# Fitting an antibody to ThiS, side chain by side chain

The site on the sulfur carrier protein ThiS from Rheinheimera posed a mixed chemical problem. Oily side chains from its strands and a helix lay beside an aspartate, amides and exposed backbone. A binder covering such a surface must bury the greasy parts while compensating polar groups for the water they lose.

Target sequence: MSEKIDIYLNGDRLQVAVGIDLQQLQQQFAADQQVAIALNTEIMPRRCWPERVLQARDQVLIFNLVAGG

Starting antibody Fv: VH: QVQLVQSGGGVVQPRRSLRLSCAASGFTFGLMRMHWVRQAPGKGLEWVAVISGVRGDTYYADSVKGRFTVSRDNSKNTLYLQMNSLRAEDTSVYYCARVEPRPIGTGILVQVLDTWGQGTLVTVSS VL: QPVLTQPPSASGSPGQRVTISCSGSSSNFGRTDVNWYQQLPGTAPKLLIYSNNNRPSGVPDRFSGSKSGTSASLAISGLQSEDEAVYYCAADDESSPKGVVFGGGTKLTVL

Structure prediction before any mutation:
């Protein structure tokens, strides 16, 4: 049986595989978009995404970067 | 610039239907929660509906539940409000609005209903 | 059904300070964050204050917000004629997940 955990993505509860990282999550939900990610309210630099493995009940925000104006 | 551009309003008879559109301009629509809020002439703001960005879960005010349907098409960067069985009391300016992350204090983000479209008038009149 | 109560009107002269109150009907109001919106005549609402006392970029510092257990308050110092608008408080609806409750709005007149 594949193991799953619950996380929150933009406030929505999702089941994801144990061992998923932020880059994999971004690829699944926001591929080819310029985005920023916050994990548990902390902004996560892009280079850290492949290294940050998600835990049960993690709060993830993925949001589009907006050109200044 | 980031804008929400609305269309689809007009004058319609009671018990008829109308679909409102709200399109993102100048950016990709994203995964953030979207709301519809309405304002009857000379009256205050009334929340109507919400659609979540990731799951697409929808929630409605009691006054419209069963008659209105919110949906979104991220490939077209467009939010929709399908309004069925329209009544005179549905006459309002309808706003779409987008939840945005905003900082509080040091490095903490909250989700806030921030960006609003220009509004679309719907008049339900026999 | 939570209700946010605001005075229907307020007024002041240029240069004065005015406050607009917002009180919630729910016993949980003390734990509820309040946002404020400005609606100039003929325009869409604009976020003015979020999470009780935070100003978005571009909002003058003469606008400020506060909240104590029974009410939230919007203060406008150095009142200017362009501040004439309707001001709404808003909070998440405790009885409707992901819904929003707006106050009835306060029409500010600059004399």
């Amino acid at each position: 049986m594949s193991e799953k955990i619950d996380i929150y993505l933009n406030g929505d509860r999702l089941q994801v595989a144990v061992g998923i990282d932020l880059q994999q999550l971004q690829q699944q939900f926001a591929a080819d978009q310029q985005v920023a990610i916050a994990l548990n309210t902390e902004i996560m630099p892009r280079r850290c995404w492949p290294e940050r493995v998600l835990q049960a009940r993690d709060q993830v925000l993925i949001f589009n970067l907006v050109a200044g104006g | 610039q980031v804008q929400l551009v609305q269309s689809g309003g007009g004058v319609v008879q009671p018990r008829r239907s109308l679909r409102l559109s709200c399109a993102a301009s100048g950016f990709t629509f994203g995964l953030m929660r979207m709301h519809w809020v309405r304002q009857a002439p000379g009256k205050g703001l009334e929340w109507v509906a919400v659609i979540s960005g990731v799951r697409g879960d929808t929630y409605y005010a009691d006054s419209v539940k069963g008659r209105f349907t919110v949906s979104r098409d991220n490939s077209k960067n467009t939010l929709y409000l399908q309004m069925n069985s329209l009544r005179a009391e549905d006459t309002s300016v309808y706003y779409c609005a987008r939840v945005e992350p905003r900082p509080i204090g040091t490095g903490i983000l909250v989700q806030v209903l921030d960006t609003w479209g220009q509004g679309t008038l719907v008049t339900v009149s026999s | 059904q939570p209700v946010l109560t605001q005075p229907p009107s307020a007024s002041g002269s240029p240069g004065q300070r005015v406050t607009i109150s917002c009180s919630g009907s729910s016993s949980n109001f003390g734990r509820t964050d309040v946002n404020w919106y400005q609606q100039l005549p003929g325009t869409a609402p604009k976020l003015l204050i979020y999470s009780n006392n935070n100003r978005p970029s571009g909002v003058p510092d003469r606008f400020s917000g506060s909240k104590s257990g029974t009410s939230a308050s919007l203060a406008i110092s150095g009142l200017q004629s362009e501040d004439e608008a309707v001001y709404y408080c808003a909070a998440d609806d405790e009885s409707s997940p992901k819904g929003v409750v707006f106050g009835g709005g306060t029409k500010l007149t600059v004399l």

Every structure and verdict here came from computation, with no affinity ever measured. Numbering runs sequentially along each chain. Antibody residues are marked heavy or light, and all others belong to ThiS.

At the start, heavy L31 in CDR-H1 lay against F29 and I62, CDR-H2 surrounded D12, and CDR-H3 covered I43, L61 and F63. A script chose each round's substitutions and applied them to the baseline, the best design up to that point.

## Round 1

Heavy M32Y + R55T + L109Y greatly improved the modelled interface and became the baseline. In CDR-H1, heavy M32 had only brushed the target, whereas tyrosine packed against F63 and N64 and hydrogen-bonded to both the side chain and backbone of N64. A ring with a polar tip plausibly suited this mixed patch.

Heavy Y109 in CDR-H3 kept I43 and F63, gave up L61 and added a backbone hydrogen bond with T41. Heavy T55 in CDR-H2 held D12 but lost the bond to R13, and heavy D57 no longer sat near D12's like charge. No single substitution could be credited.

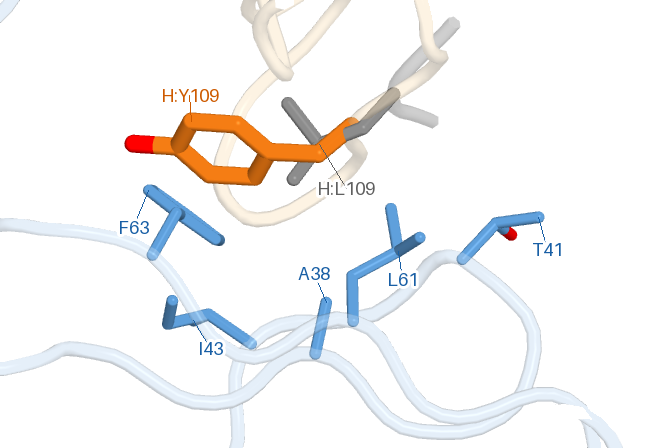
Heavy L109Y near T41, I43, L61 and F63, with the old side chain gray, the new one orange and target residues blue. These views use one predicted model apiece and draw its polar contacts as dashes; only those that persist from model to model count as bonds in the text.

## Round 2

Heavy S52Y + V54T + Y109G was predicted to be severely damaging. No reliable pose emerged, leaving only the old contacts to reason from. In CDR-H2, heavy S52 had hydrogen-bonded to D12, where tyrosine may have been too bulky, and heavy V54 had touched L9, L14 and F29, oily company for a threonine. Glycine removed the ring covering I43 and F63.

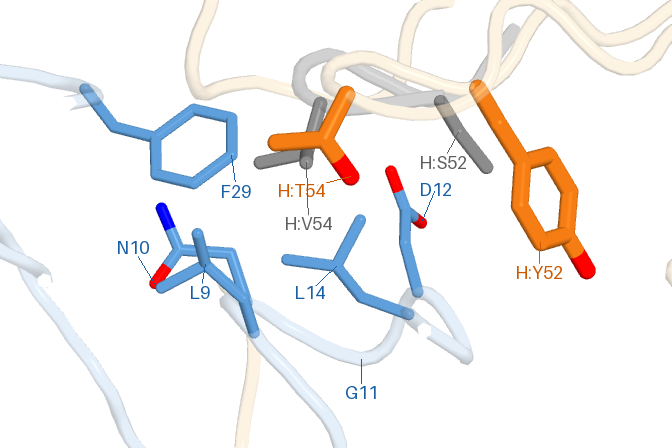
Heavy V54T and S52Y beside L9, D12, L14 and F29.

## Round 3

With heavy L31Y + Y109L + D114Y, the design came out behind in the prediction. Heavy Y31 reached Q33, V35 and N64 but left I62, and heavy T28 lost its packing on Q33. Heavy L109 retained I43 and F63 without the T41 bond, while heavy position 114 in CDR-H3 made no lasting contact either way. A wider reach apparently did not repay the losses.

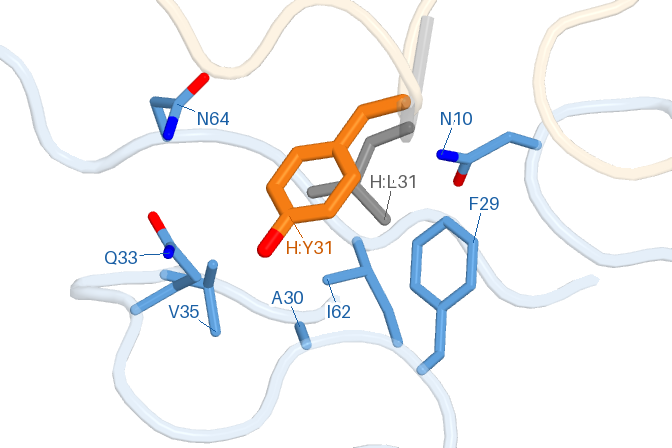
Heavy L31Y among F29, Q33, V35, I62 and N64.

## Round 4

The modelled interface deteriorated sharply under heavy L31D + G107V + Y109F, and the placement became uncertain. Aspartate put a charge where leucine had met F29 and I62, probably a costly burial. Valine may also have constrained the CDR-H3 backbone, where heavy G107 had hydrogen-bonded with I43. Phenylalanine kept the ring at heavy 109 but dropped its hydroxyl.

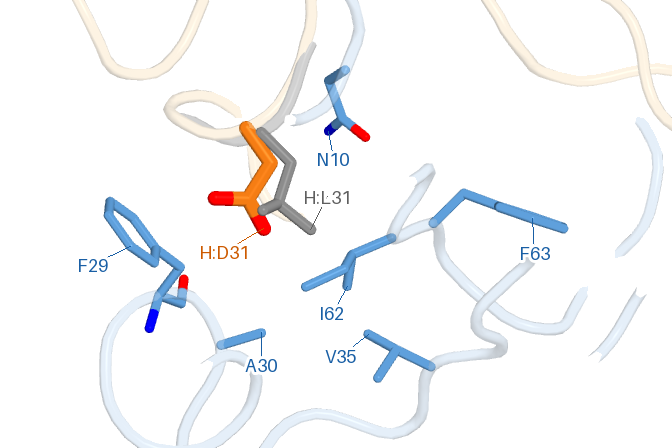
Heavy L31D, laid onto the earlier design's pose, near N10, F29 and I62.

## Round 5

Heavy G30N + R33Y + P101V + T106P was predicted to strengthen binding, and all four were carried forward. In CDR-H1, heavy N30 bonded to the backbone of F29, where glycine had made no steady contact. Heavy Y33 traded arginine's bond to the N10 backbone for packing and a hydrogen bond on D12.

In CDR-H3, heavy V101 kept F63 but not L61, and heavy P106 made no regular contact. Backbone bonds from heavy V54, T55 and G107 disappeared, so the new side-chain bonds may have outweighed them.

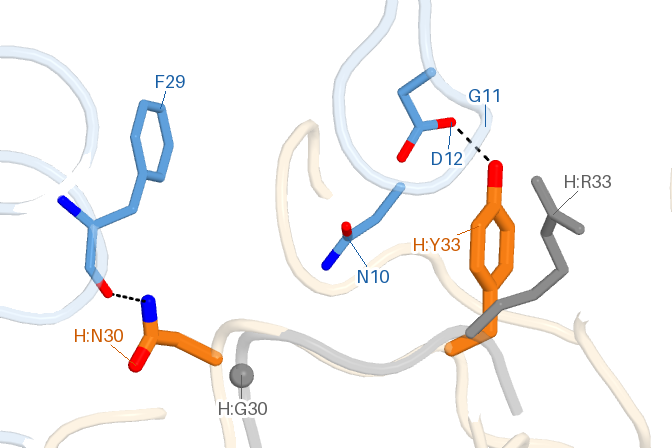
Heavy R33Y and G30N with N10, D12 and F29.

## Round 6

Heavy T28I + Y32F + Y33R + Y109L fell far behind in the prediction. Each substitution removed a hydroxyl. Heavy I28 in CDR-H1 lost threonine's side-chain bonds to Q33 and N64, heavy F32 kept F63 but released N64, and heavy R33 merely grazed D12. Heavy L109 still packed well, which pointed toward the missing polar contacts as the likelier cause.

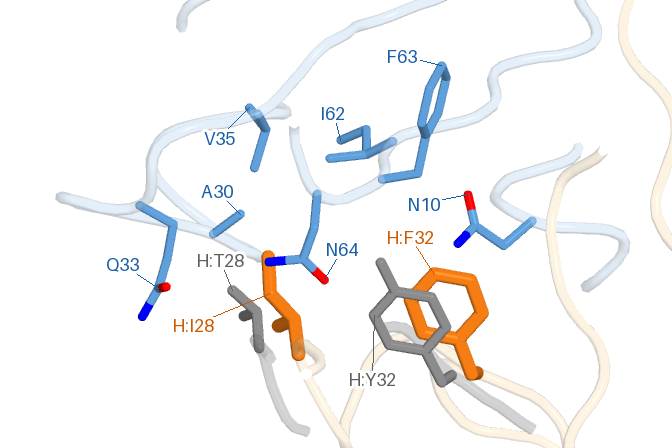
Heavy T28I and Y32F near Q33, F63 and N64.

## Round 7

Heavy Y32I + R102S + G107L was predicted to weaken binding substantially. The complex had no dependable pose. Isoleucine could not have reproduced tyrosine's side-chain bonding to N64. In CDR-H3, serine shortened an arginine that had rested on G69, and leucine added bulk near T41 and E42.

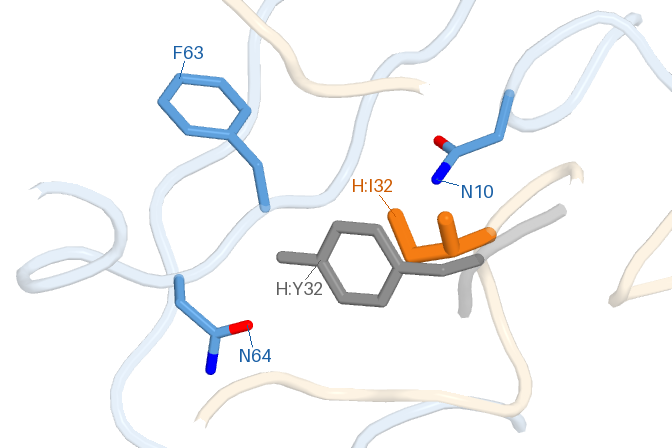
Heavy Y32I beside N10, F63 and N64.

## Round 8

A large deterioration of the modelled interface followed heavy Y33W + S52A + T55L + P106I. Heavy W33 still packed on D12 but bonded to the N10 backbone instead, and heavy A52 lacked serine's hydroxyl. Heavy L55 and V54 gained backbone bonds to D12, apparently poor replacements for the two hydroxyls. Heavy I106 stayed clear of the target, and light K98 in CDR-L3 lost its bond to the G11 backbone.

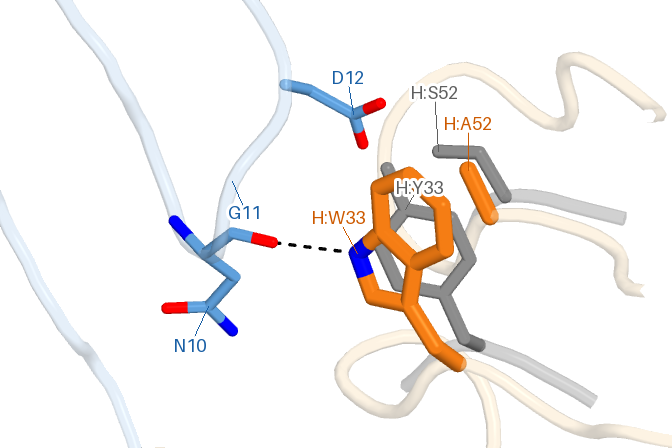
Heavy Y33W and S52A around N10, G11 and D12.

## Round 9

The prediction put heavy T28V + S52K + V101T + Y109L far behind, without a trustworthy pose. Valine matched threonine's shape but had no hydroxyl for Q33 and N64. Lysine offered D12 an opposite charge on a much longer arm than serine's. The other two substitutions altered the cover over F63, so the cause remained open.

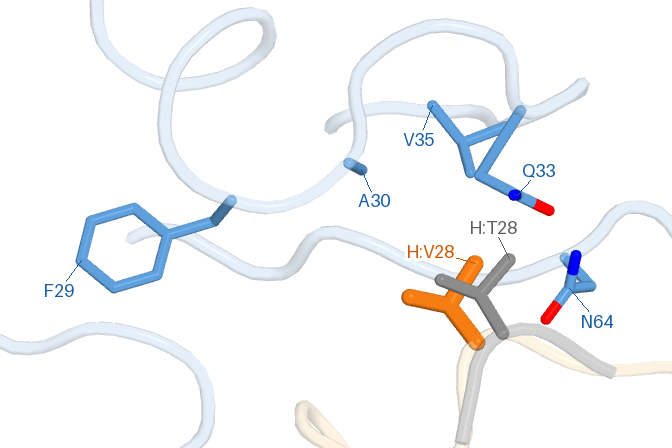
Heavy T28V near F29, Q33 and N64.

## Round 10

Heavy F27N + S52R + R102L was predicted to be highly damaging. Heavy R52 did form a salt bridge with D12, and heavy T55 gained bonds there too. However, heavy T28 lost bonds to Q33 and N64, heavy L31 left F29, and heavy L102 lost G69. Heavy position 27 only skimmed N64 before and after, but its phenylalanine may have supported the shape of CDR-H1.

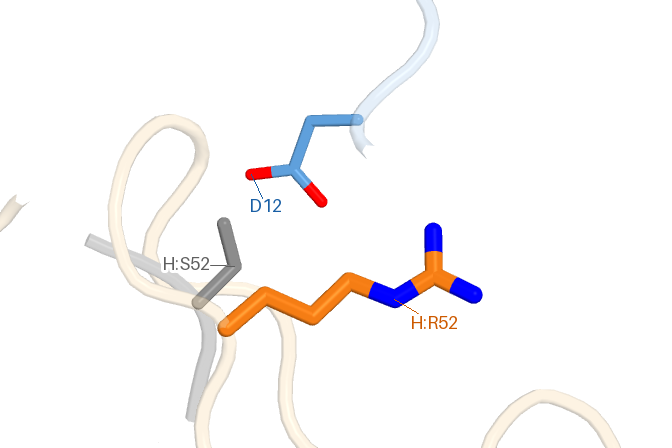
Heavy S52R next to D12.

## Round 11

Combining heavy Y33F + R102H with light K98L made the modelled interface much worse. Heavy F33 packed on D12 without hydrogen-bonding to it, and light L98 gave up the G11 backbone bond. Heavy H102 lost G69, and heavy Q111 lost its bond to N10. The turn from N10 to D12 seemed to need polar partners as well as cover.

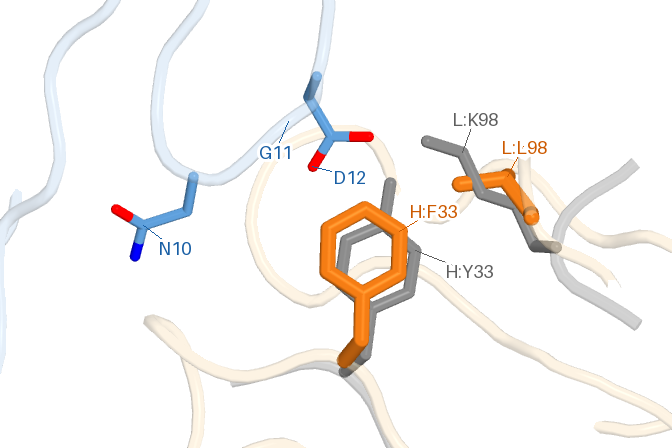
Heavy Y33F and light K98L by N10, G11 and D12.

## Round 12

Heavy L31M + Y33F + V54I looked conservative, yet was predicted to weaken binding greatly. No convincing pose was found. The hydroxyl that had bonded to D12 was again missing, and both side chains that had met F29 changed shape. Either change could have contributed.

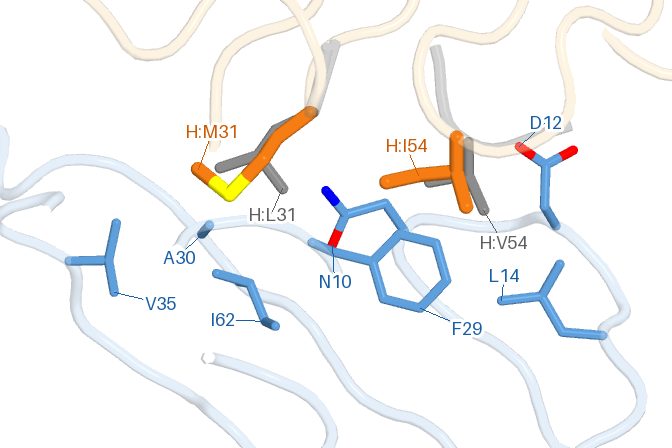
Heavy L31M and V54I near D12, L14, F29 and I62.

## Round 13

Under heavy T28I + R102I + G107Q, the modelled interface deteriorated markedly. Heavy I28 kept only its packing on Q33, heavy I102 lost G69, and heavy Q107 hardly reached N40 and T41. The pose shifted, and the unchanged heavy Y32 lost its F63 packing and N64 bonds. Heavy T28 may have helped seat that loop.

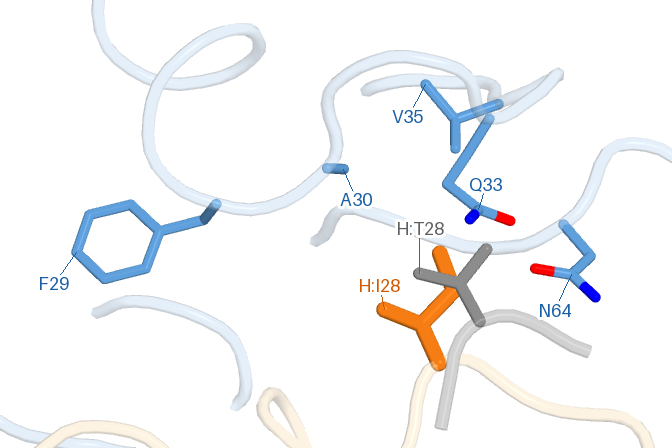
Heavy T28I beside F29, Q33 and N64.

## Round 14

Heavy F27W + Y33H + I108L came out behind the baseline in the prediction. Heavy W27 remained peripheral, while heavy L108 in CDR-H3 packed on T41, which isoleucine had only brushed. Heavy H33 bonded to the N10 backbone and abandoned D12, and heavy L31 lost F29. As in round 8, new backbone bonds to D12 did not appear to replace the tyrosine.

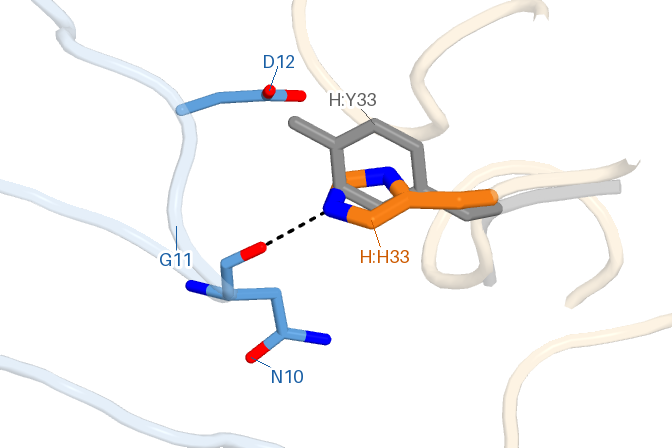
Heavy Y33H with N10, G11 and D12.

## Round 15

Heavy R102L + L113I with light G99I was predicted to be advantageous and became the baseline. None of the new side chains, in CDR-H3 and CDR-L3, touched the target consistently. The G69 contact vanished, and heavy I108 gained packing on T41. These contacts hardly explained the result, although they suggested that losing G69 had not by itself caused the earlier setbacks.

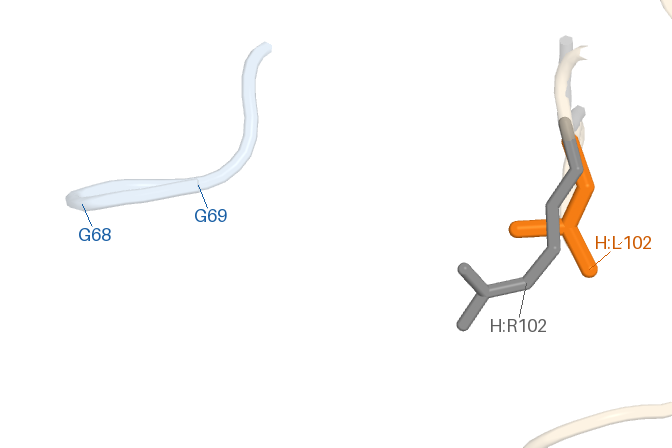
Heavy R102L near G68 and G69.

## Round 16

Heavy L31F + Y32S + I108T + Y109F was predicted to do major damage. Heavy F31 found A30, V35 and F63 but lost F29 and the N10 bond. Heavy S32 scarcely reached N64, suggesting that a hydroxyl needed the ring's length, although heavy E100 picked up a bond there. Heavy T108 lost T41, and the bonds from heavy N30 and light K98 disappeared. Heavy F109 preserved tyrosine's packing, making it a less likely culprit.

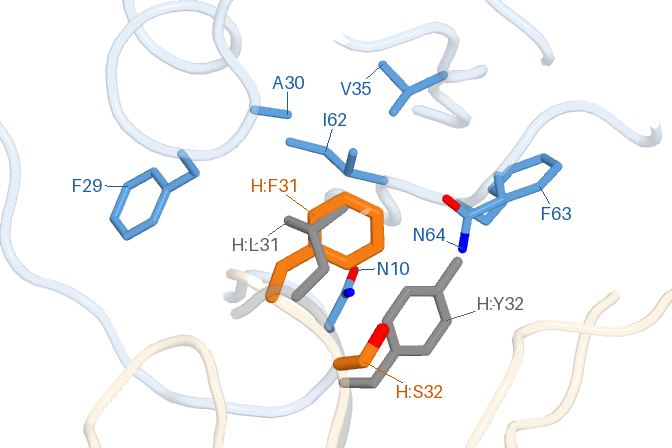
Heavy L31F and Y32S among F29, I62, F63 and N64.

## Round 17

Heavy L31K + Y33I + Y109G finished far behind in the prediction, with its pose unresolved. Lysine brought charge to the oily F29 and I62 patch, isoleucine had no hydroxyl for D12, and glycine removed the side chain covering A38, I43, L61 and F63. All three were plausible liabilities.

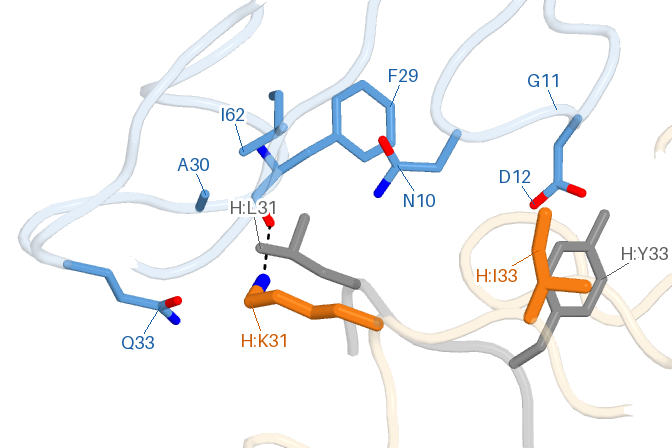
Heavy L31K and Y33I near D12, F29 and I62.

## What ThiS wanted from a binder

The best design came from round 15 and retained the substitutions of rounds 1 and 5. Its interface was confidently predicted and ranked far above the starting one.

Final sequence: VH: QVQLVQSGGGVVQPRRSLRLSCAASGFTFNLYYMHWVRQAPGKGLEWVAVISGVTGDTYYADSVKGRFTVSRDNSKNTLYLQMNSLRAEDTSVYYCARVEVLPIGPGIYVQVIDTWGQGTLVTVSS VL: QPVLTQPPSASGSPGQRVTISCSGSSSNFGRTDVNWYQQLPGTAPKLLIYSNNNRPSGVPDRFSGSKSGTSASLAISGLQSEDEAVYYCAADDESSPKIVVFGGGTKLTVL

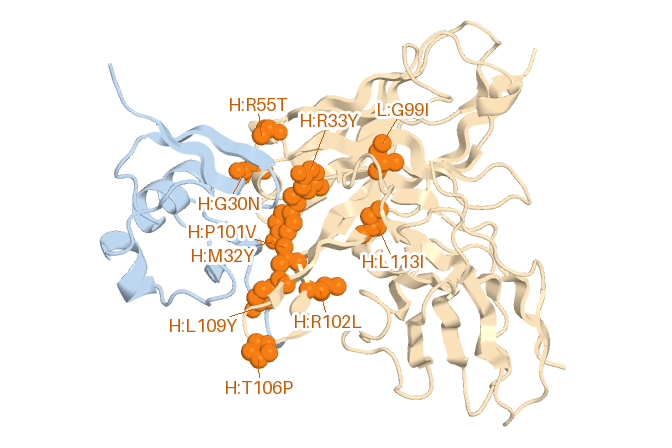
The final complex, with ThiS pale blue, the antibody pale orange and side chains that differ from the start as orange spheres.

Because substitutions always came in groups, each positional preference was an inference. The predictions favored well-placed hydroxyls for the polar parts of the site: heavy Y33 and S52 at D12, heavy T28 at Q33 and N64, and heavy Y32 bonding to N64 while covering F63. Heavy N30, heavy Q111 and light K98 supplied partners for exposed backbone, and that lysine also formed a salt bridge with D12.

For the oily parts, they favored moderately sized aliphatic residues, heavy L31 and V54, against F29 and its neighbors, with heavy V101 on F63 and a large ring at heavy 109 spanning A38, I43, L61 and F63.

The predictions argued against removing the hydroxyls at heavy 28, 32, 33 and 52, putting charge or an aromatic ring at heavy 31, enlarging heavy 52 or 107, and shrinking heavy 109 to glycine.